# Shaping a minibinder against an OmpH family protein

The target is an OmpH family outer membrane protein from Bacteroidota, or possibly one domain of it. Its binding site is a set of largely hydrophobic strands, bordered by loops and a helix.

Target sequence: MKRLLTLRLLALGMLLPAIATHAQRIAFVDTKYILGKMPEYQGAQSELDRLSSQWQKEIDDRWETIRKLRDAFNAEAILLTDDMKASRREDIEKKEREARDLQKKRFGPDGDLFKKREELIQPIQDRIYQAIKEVAGTTYVAIFDIGGKGNNVLFASEKYDKSDSVLRKLGIRPDKEGEGGGGRGDEEEKPEQRPEDDGVKPHDDGGRNDRSGGGNTIKPPR

Starting binder, 66 residues long: SYIDLQNATPEQQRQFMEAAVQQVADENEDPEETKRFAISVLRYFHEEMGVSDEEYEEYVARVLAA

Folding the sequences together gives this model.
């Protein structure tokens, strides 16, 4: 008798959620997908690409100067005294050190490109996190970010994907076909820039004979 | 409120895993989707955040039993 009444009271309690004030619900977002839809993120990536290209050209121009100095030295060496040869080598070596130092300054750990990325991206991430807080409101105790892991198929849930709700809070209309089911061609919408793996491929110092490719530009002359 | 999972303490990680189990227990419309989602959360904590094998398996068993 009482056991049956207890079951009915438990079922009734489940129908009165306004009294049970501590629903602990979780959901997820894909911040990689959200970033791909934000115009300011596209603008920030374009600016980083522009700076990266500008700084790479600056370094390539220094290596081109060094290559010309080496070529001139090699062509003239038979006509030079030992003191003149030593001076030419010292000048070339100095310019090589300066080019390597500049590359480290621009593209090294905590270098100029890394700092600029933090400057441009951090405010955008702050906007996303604020929008996630607004979506969470009182309904969700936790929202799980799966961004940066690629499209993990194990998180495929339309019910618990709040990415489009976050986009709406940011004032961005979600694409109907583009719900968080993955496979939306995220790579096409985002520049393929990543700070640590991008060290801007000028780090290939191997496989060169006379540093003819040291500028890491398109096939420099031999 | 909510918690940044990348910086979650071990206690916050347990709070997330407890919430995942409770959400499965409370779900009537789509119990299988909710179980799959919960297991996805638990697997992330195990594989990416370093939750122990023992703790992971305990929570998975609770999700499947809920």
């Amino acid at each position: 008798m009482k056991r049956l009444l207890t079951l009915r009271l438990l079922a009734l309690g489940m129908l009165l959620p306004a009294i049970a004030t501590h629903a602990q619900r979780i959901a997820f977002v894909d911040t990689k997908y959200i970033l791909g839809k934000m115009p300011e993120y596209q603008g920030a990536q374009s600016e980083l690409d522009r700076l990266s290209s500008q700084w790479q050209k600056e370094i390539d121009d220094r290596w081109e100067t060094i290559r010309k100095l080496r070529d001139a030295f090699n062509a003239e060496a038979i006509l030079l005294t030992d003191d003149m040869k030593a001076s030419r080598r010292e000048d070339i070596e100095k310019k090589e050190r300066e080019a390597r130092d500049l590359q480290k300054k621009r593209f090294g750990p905590d270098g100029d490109l890394f700092k600029k990325r933090e400057e441009l991206i951090q405010p955008i991430q702050d906007r996303i996190y604020q929008a996630i807080k607004e979506v969470a409101g009182t309904t969700y105790v936790a929202i799980f970010d799966i961004g940066g892991k690629g499209n993990n198929v194990l998180f495929a849930s339309e019910k618990y994907d709040k990415s489009d709700s976050v986009l709406r809070k940011l004032g961005i209309r979600p694409d109907k076909e583009g719900e968080g089911g993955g496979g939306r061609g995220d790579e096409e919408e985002k520049p393929e820039q990543r700070p640590e793996d991008d060290g801007v491929k000028p780090h290939d110092d191997g496989g060169r004979n006379d540093r003819s490719g040291g500028g890491n530009t398109i096939k420099p002359p031999r | 409120s909510y918690i940044d999972l990348q910086n979650a303490t071990p206690e916050q990680q347990r709070q997330f895993m407890e919430a995942a189990v409770q959400q499965v227990a409370d779900e009537n419309e789509d119990p299988e989707e909710t179980k799959r989602f919960a297991i996805s959360v638990l697997r992330y904590f195990h594989e990416e955040m370093g939750v122990s094998d023992e703790e992971y398996e305990e929570y998975v068993a609770r999700v499947l039993a809920a």

All structures and binding outcomes here are computed predictions, with no measurements behind them.

The binder meets the target with an N-terminal loop, two helices and the loop connecting them. Its second helix lies across target Ile26, Phe144, Phe155 and Tyr160. Each trial modifies the running best and is compared with it. Mutated residues always belong to the binder, and the residues they touch belong to the target.

## The surface around target Phe144

Trial 1 changes Leu5, a loop residue resting against target Phe144, to Pro. The predicted consequence is strengthened binding, and Pro5 is carried forward. The binder shifts, and the proline touches both Ile143 and Phe144. Binder Tyr2 and Ile3 gain hydrogen bonds to the backbones of target Ile143 and Val141, respectively. Proline restricts backbone motion, which may hold the loop in a shape that suits the strand.

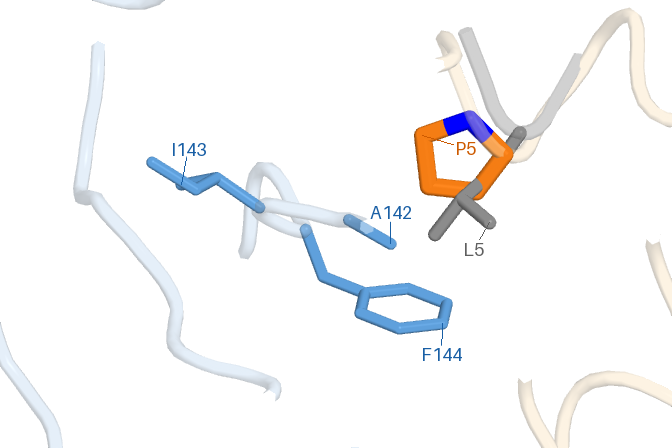
Leu5 to Pro beside target Ala142, Ile143 and Phe144, with the old side chain gray, the new one orange and target residues blue. Here and below, any dashes link polar atoms that lie close in one sampled model; the text follows the consensus of the predictions, so the two can differ.

Trial 2 changes Tyr44, which lies against target Phe144 and Val153, to Ser. In its presence, modelled binding appears diminished. The pose moves and serine makes no lasting contact, probably because it is too short and polar to cover this hydrophobic patch.

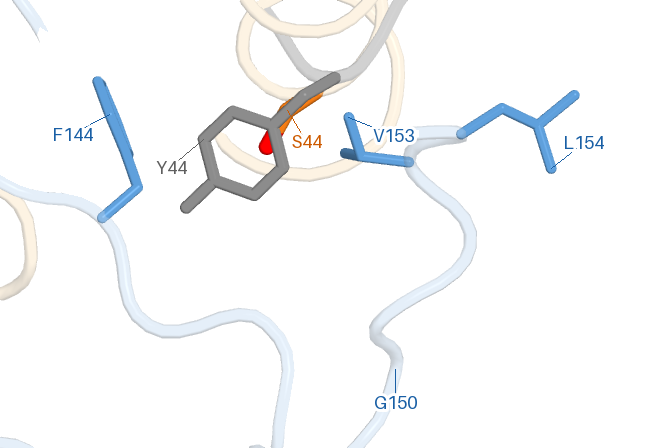
Tyr44 to Ser, with target Phe144, Gly150, Val153 and Leu154.

## The helices and their connecting loop

Trial 3 changes Glu33 to Ala. On the second helix, the glutamate touches target Phe155 and hydrogen-bonds to Ser157. The mutation appears inconsequential for predicted binding and is not kept. Alanine only grazes Ser157, while in the shifted pose binder Glu27 gains a hydrogen bond to target Tyr160. The original bond may be worth little, as is common where water competes for polar groups.

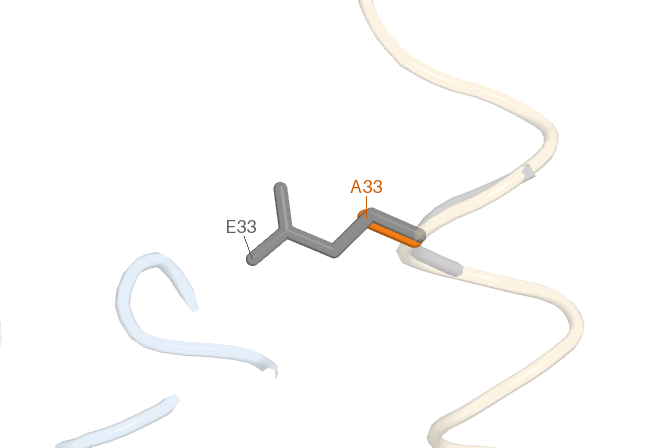
Glu33 to Ala, with no target residue near enough to be drawn.

Trial 4 combines Ala19 to Glu, Glu27 to Ile and Glu48 to Asp. Ala19 touches target Ile26, Glu27 forms a salt bridge with Lys159, and Glu48 meets Gly150. Swap these in and the design ends up a far weaker binder in prediction, with no reliable placement on the target. A charge beside hydrophobic Ile26 and a lost salt bridge are both plausible costs, but they cannot be separated.

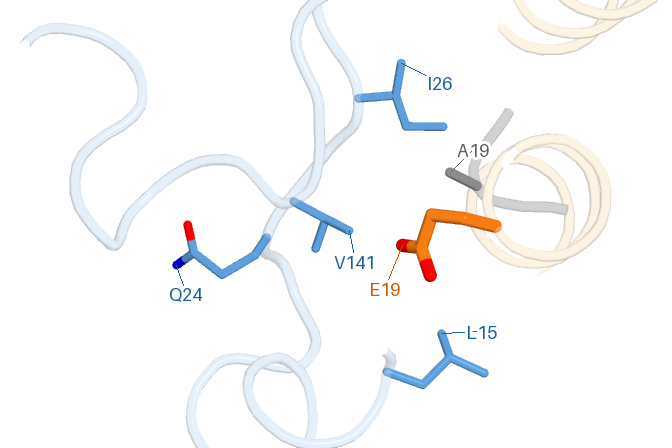
Ala19 to Glu, with target Gln24, Ile26 and Val141.

Trial 5 combines Arg36 to Lys, Phe37 to Met and Glu48 to Gln. Arg36 touches target Phe155, Phe37 spans Ile26, Ala27, Phe28 and Tyr160, and Glu48 meets Gly150. The computed consequence is preserved binding, and the running best stands. Lys36 brushes Leu154, Met37 retains only Tyr160, and Gln48 reaches Lys149. The binder shifts and loses its salt bridge to Lys159, but new packing, including binder Phe16 against target Phe144 and binder Ala20 against target Ile26, may compensate.

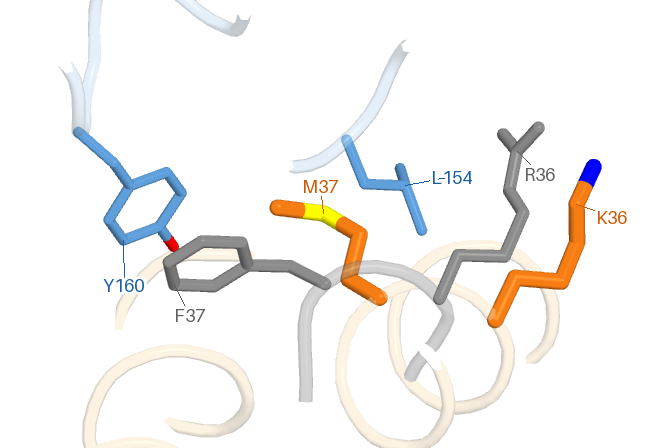
Phe37 to Met and Arg36 to Lys, with target Leu154 and Tyr160.

Trial 6 changes Glu33, the partner of target Phe155 and Ser157, to Pro. With proline present, predicted binding appears unaffected, and the mutation is set aside. Like alanine, it hardly reaches Ser157, again suggesting that the glutamate's contacts are dispensable.

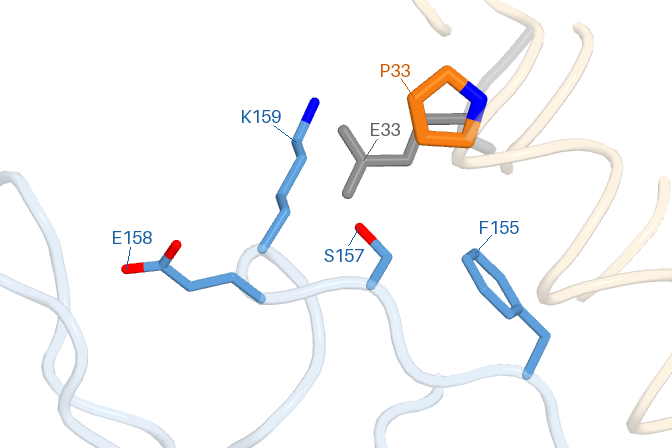
Glu33 to Pro, with target Phe155, Ser157, Glu158 and Lys159.

Trial 7 changes Ala19, which faces target Ile26 from the first helix, to Tyr. This appears detrimental to modelled binding. Tyrosine keeps Ile26 and adds Val141 and Ala142, but the binder moves. Its Ser1 and Tyr2 gain hydrogen bonds, while Tyr2 leaves target Lys133, Ala136 and Ala142. The bulky ring may force a poorer overall fit despite its extra contacts.

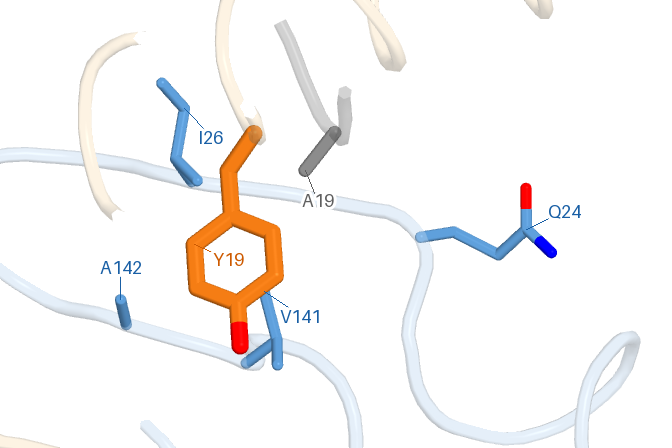
Ala19 to Tyr, with target Gln24, Ile26, Val141 and Ala142.

Trial 8 changes Phe16, Glu27 and Arg36 each to Trp. Phe16 covers target Val141 and Ala142, Glu27 pairs with Lys159, and Arg36 leans on Phe155. Swap in the tryptophans and the design is expected to bind far more weakly. No dependable bound structure emerges. Excess bulk is a reasonable guess, though no single position can be blamed.

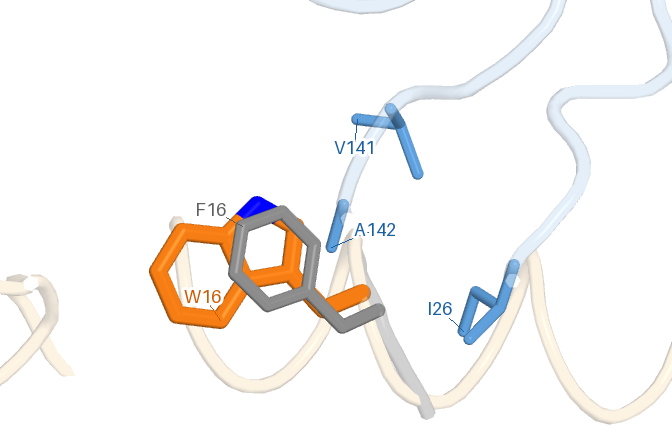
Phe16 to Trp, overlaid on the earlier pose beside target Ile26, Val141 and Ala142.

Trial 9 combines Ser1 to His, Phe16 to Tyr and Phe37 to Gln. Ser1 hydrogen-bonds to the backbone of target Gly137, Phe16 covers Val141 and Ala142, and Phe37 spans Ile26 through Phe28 and Tyr160. The predicted consequence is greatly weakened binding, with the binder's position left uncertain. Adding polar groups at hydrophobic contacts may be costly, although none of these mutations is tested alone.

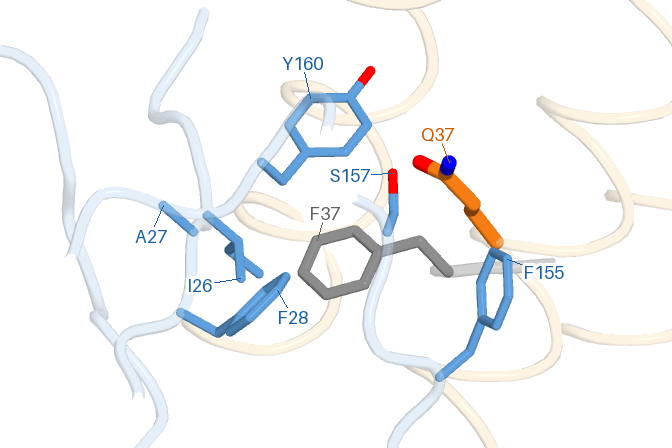
Phe37 to Gln, overlaid on the earlier pose beside target Ile26, Ala27, Phe28 and Tyr160.

## The N-terminal loop and the helical face

Trial 10 changes Tyr2 to Gly. The tyrosine touches target Tyr129, Ile132, Lys133 and Ala136 in the helix, along with Ala142 and Ile143, and hydrogen-bonds to the Ile143 backbone. In the presence of glycine, computed binding appears enhanced, so Gly2 joins Pro5 in the running best. The pose shifts, and Gly2 forms a backbone hydrogen bond with target Tyr140. Binder Phe37 gains contact with target Ser157, while binder Ile3 loses its bond to Val141. Flexibility may let the loop settle differently, but the contacts alone do not explain the gain.

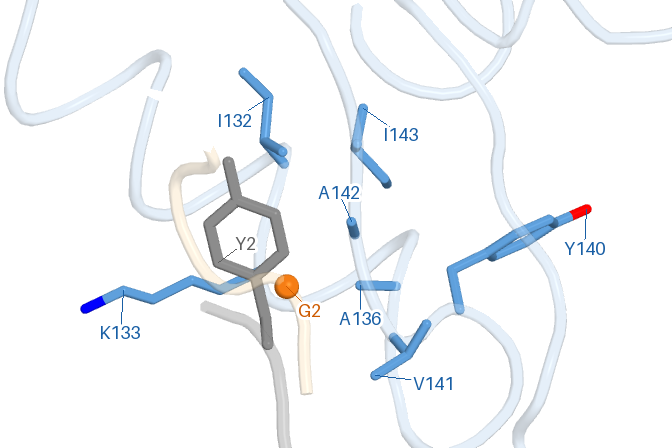
Tyr2 to Gly, with target Ile132, Lys133, Ala136, Tyr140 and Ile143.

Trial 11 combines Ile3 to Tyr, Gln23 to Phe and Arg43 to Leu. Ile3 skims target Val141 through Ile143, and Arg43 touches Val153. Gln23 lies against Arg25 and Ile26 and hydrogen-bonds to the Ile26 backbone. The set appears highly detrimental to predicted binding and yields no trustworthy pose. Phenylalanine cannot replace glutamine's side-chain hydrogen bond, which may contribute alongside the other changes.

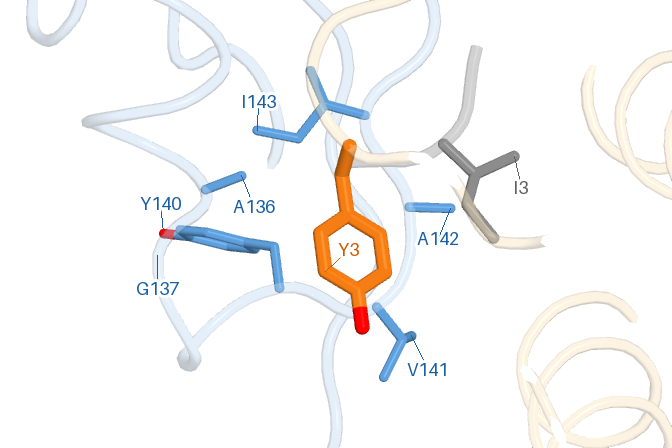
Ile3 to Tyr, with target Ala136, Gly137 and Tyr140 through Ile143.

Trial 12 changes Ser1, whose backbone now hydrogen-bonds to that of target Tyr140, to Met. Swap it in and the modelled design ends up a weaker binder. The pose shifts, the bond disappears, and methionine only brushes Lys133. The longer side chain may draw the terminus away from its backbone partner.

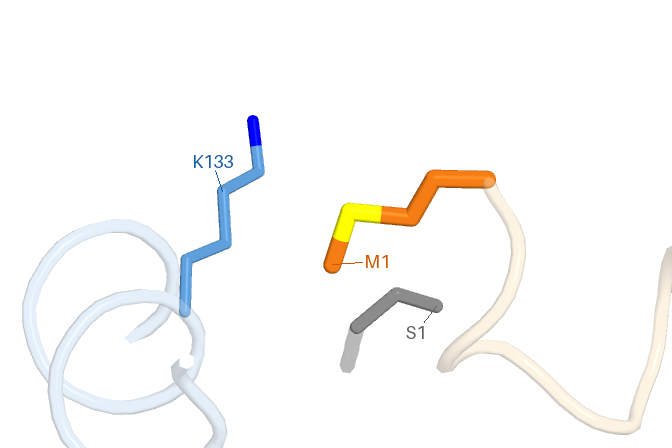
Ser1 to Met, with target Lys133.

Trial 13 combines Gly2 to Tyr, Phe16 to Val and Glu27 to Asn. Gly2 bonds to the backbone of target Tyr140, Phe16 covers Val141 and Ala142, and Glu27 pairs with Lys159. The predicted consequence is strengthened binding, and all three are carried forward.

In the shifted pose, Tyr2 touches Lys133, Ala136 and Val141 through Ile143, and the loop's hydrogen bonds to target Val141 and Ile143 return. Val16 meets Ala142 and Phe144, while Asn27 hydrogen-bonds to Lys159 and Tyr160. No mutation earns the credit alone. Since removing Tyr2 is favorable in trial 10, its value may depend on the residues around it.

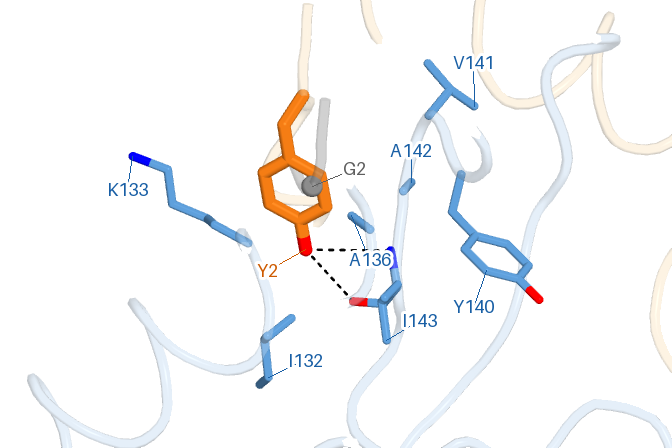
Gly2 to Tyr, with target Lys133, Ala136 and Tyr140 through Ile143.

Trial 14 combines Tyr2 to Leu, Asp4 to Ile and Val16 to Gln. Tyr2 bridges the target's helix and strand, Asp4 touches Tyr129, and Val16 meets Ala142 and Phe144. With these mutations present, computed binding appears sharply diminished. Leu2 keeps Lys133, Ala136 and Ala142 but loses Val141 and Ile143, including the hydrogen bond. Ile4 still touches Tyr129, and Gln16 retains only Ala142. A looser hold on the strand is a likely combined cause.

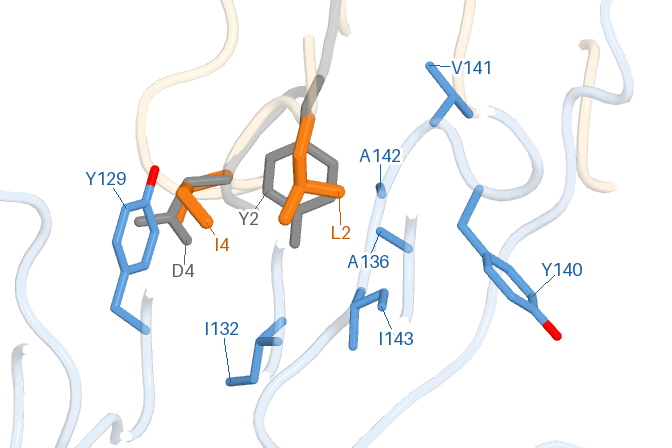
Tyr2 to Leu and Asp4 to Ile, with target Tyr129, Ala136 and Val141 through Ile143.

Trial 15 combines Tyr2 to Ile, Arg36 to Lys and Phe37 to Met. Tyr2 holds the same bridge, Arg36 leans on target Phe155, and Phe37 spans Ile26 through Phe28 and Tyr160. The combination appears severely detrimental to predicted binding, and the binder cannot be placed reliably. Lys36 and Met37 are tolerated in trial 5, which casts suspicion on Ile2, but the surrounding sequence differs.

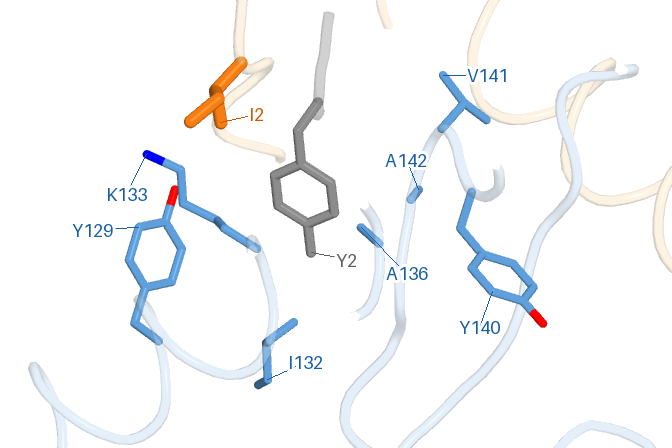
Tyr2 to Ile, overlaid on the earlier pose beside target Tyr129, Ile132, Lys133 and Ala136.

## The interface as a whole

The best design comes from trial 13 and is predicted to bind far better than the start. Its net changes are Leu5 to Pro, Phe16 to Val and Glu27 to Asn.

Final sequence: SYIDPQNATPEQQRQVMEAAVQQVADNNEDPEETKRFAISVLRYFHEEMGVSDEEYEEYVARVLAA

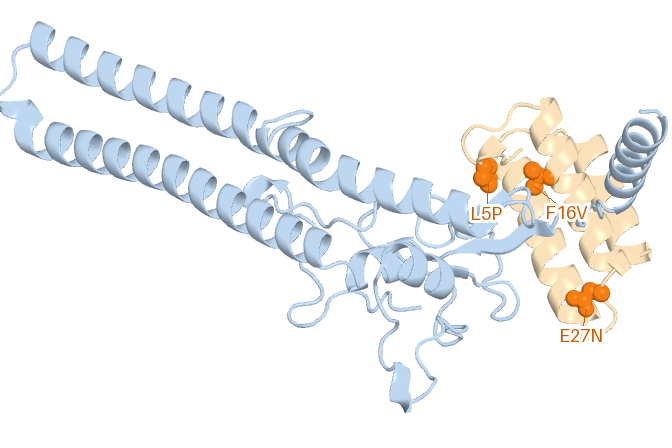
The final complex, with the target pale blue, the binder pale orange and side chains that differ from the start as orange spheres.

The predictions favor a binder loop that hydrogen-bonds to the target backbone between Tyr140 and Ile143, supported by Pro5. Binder position 2 can be Tyr or Gly, depending on context. They also favor hydrophobic cover for target Ile26 and Phe144, supplied by binder Val16, Phe37, Val41, Tyr44 and Phe45, with the most direct evidence for a large ring at 44. Around this core, binder Gln23, Asn27, Thr34 and Ser40 provide hydrogen bonds, while position 33 tolerates Ala or Pro.

The predictions argue against a bulky residue at binder position 19, Met at 1 and a small polar residue at 44. With less certainty, because the mutations come in groups, they also disfavor Leu or Ile at 2, polar replacements at 16 and 37, and loss of the hydrogen-bonding side chain at 23.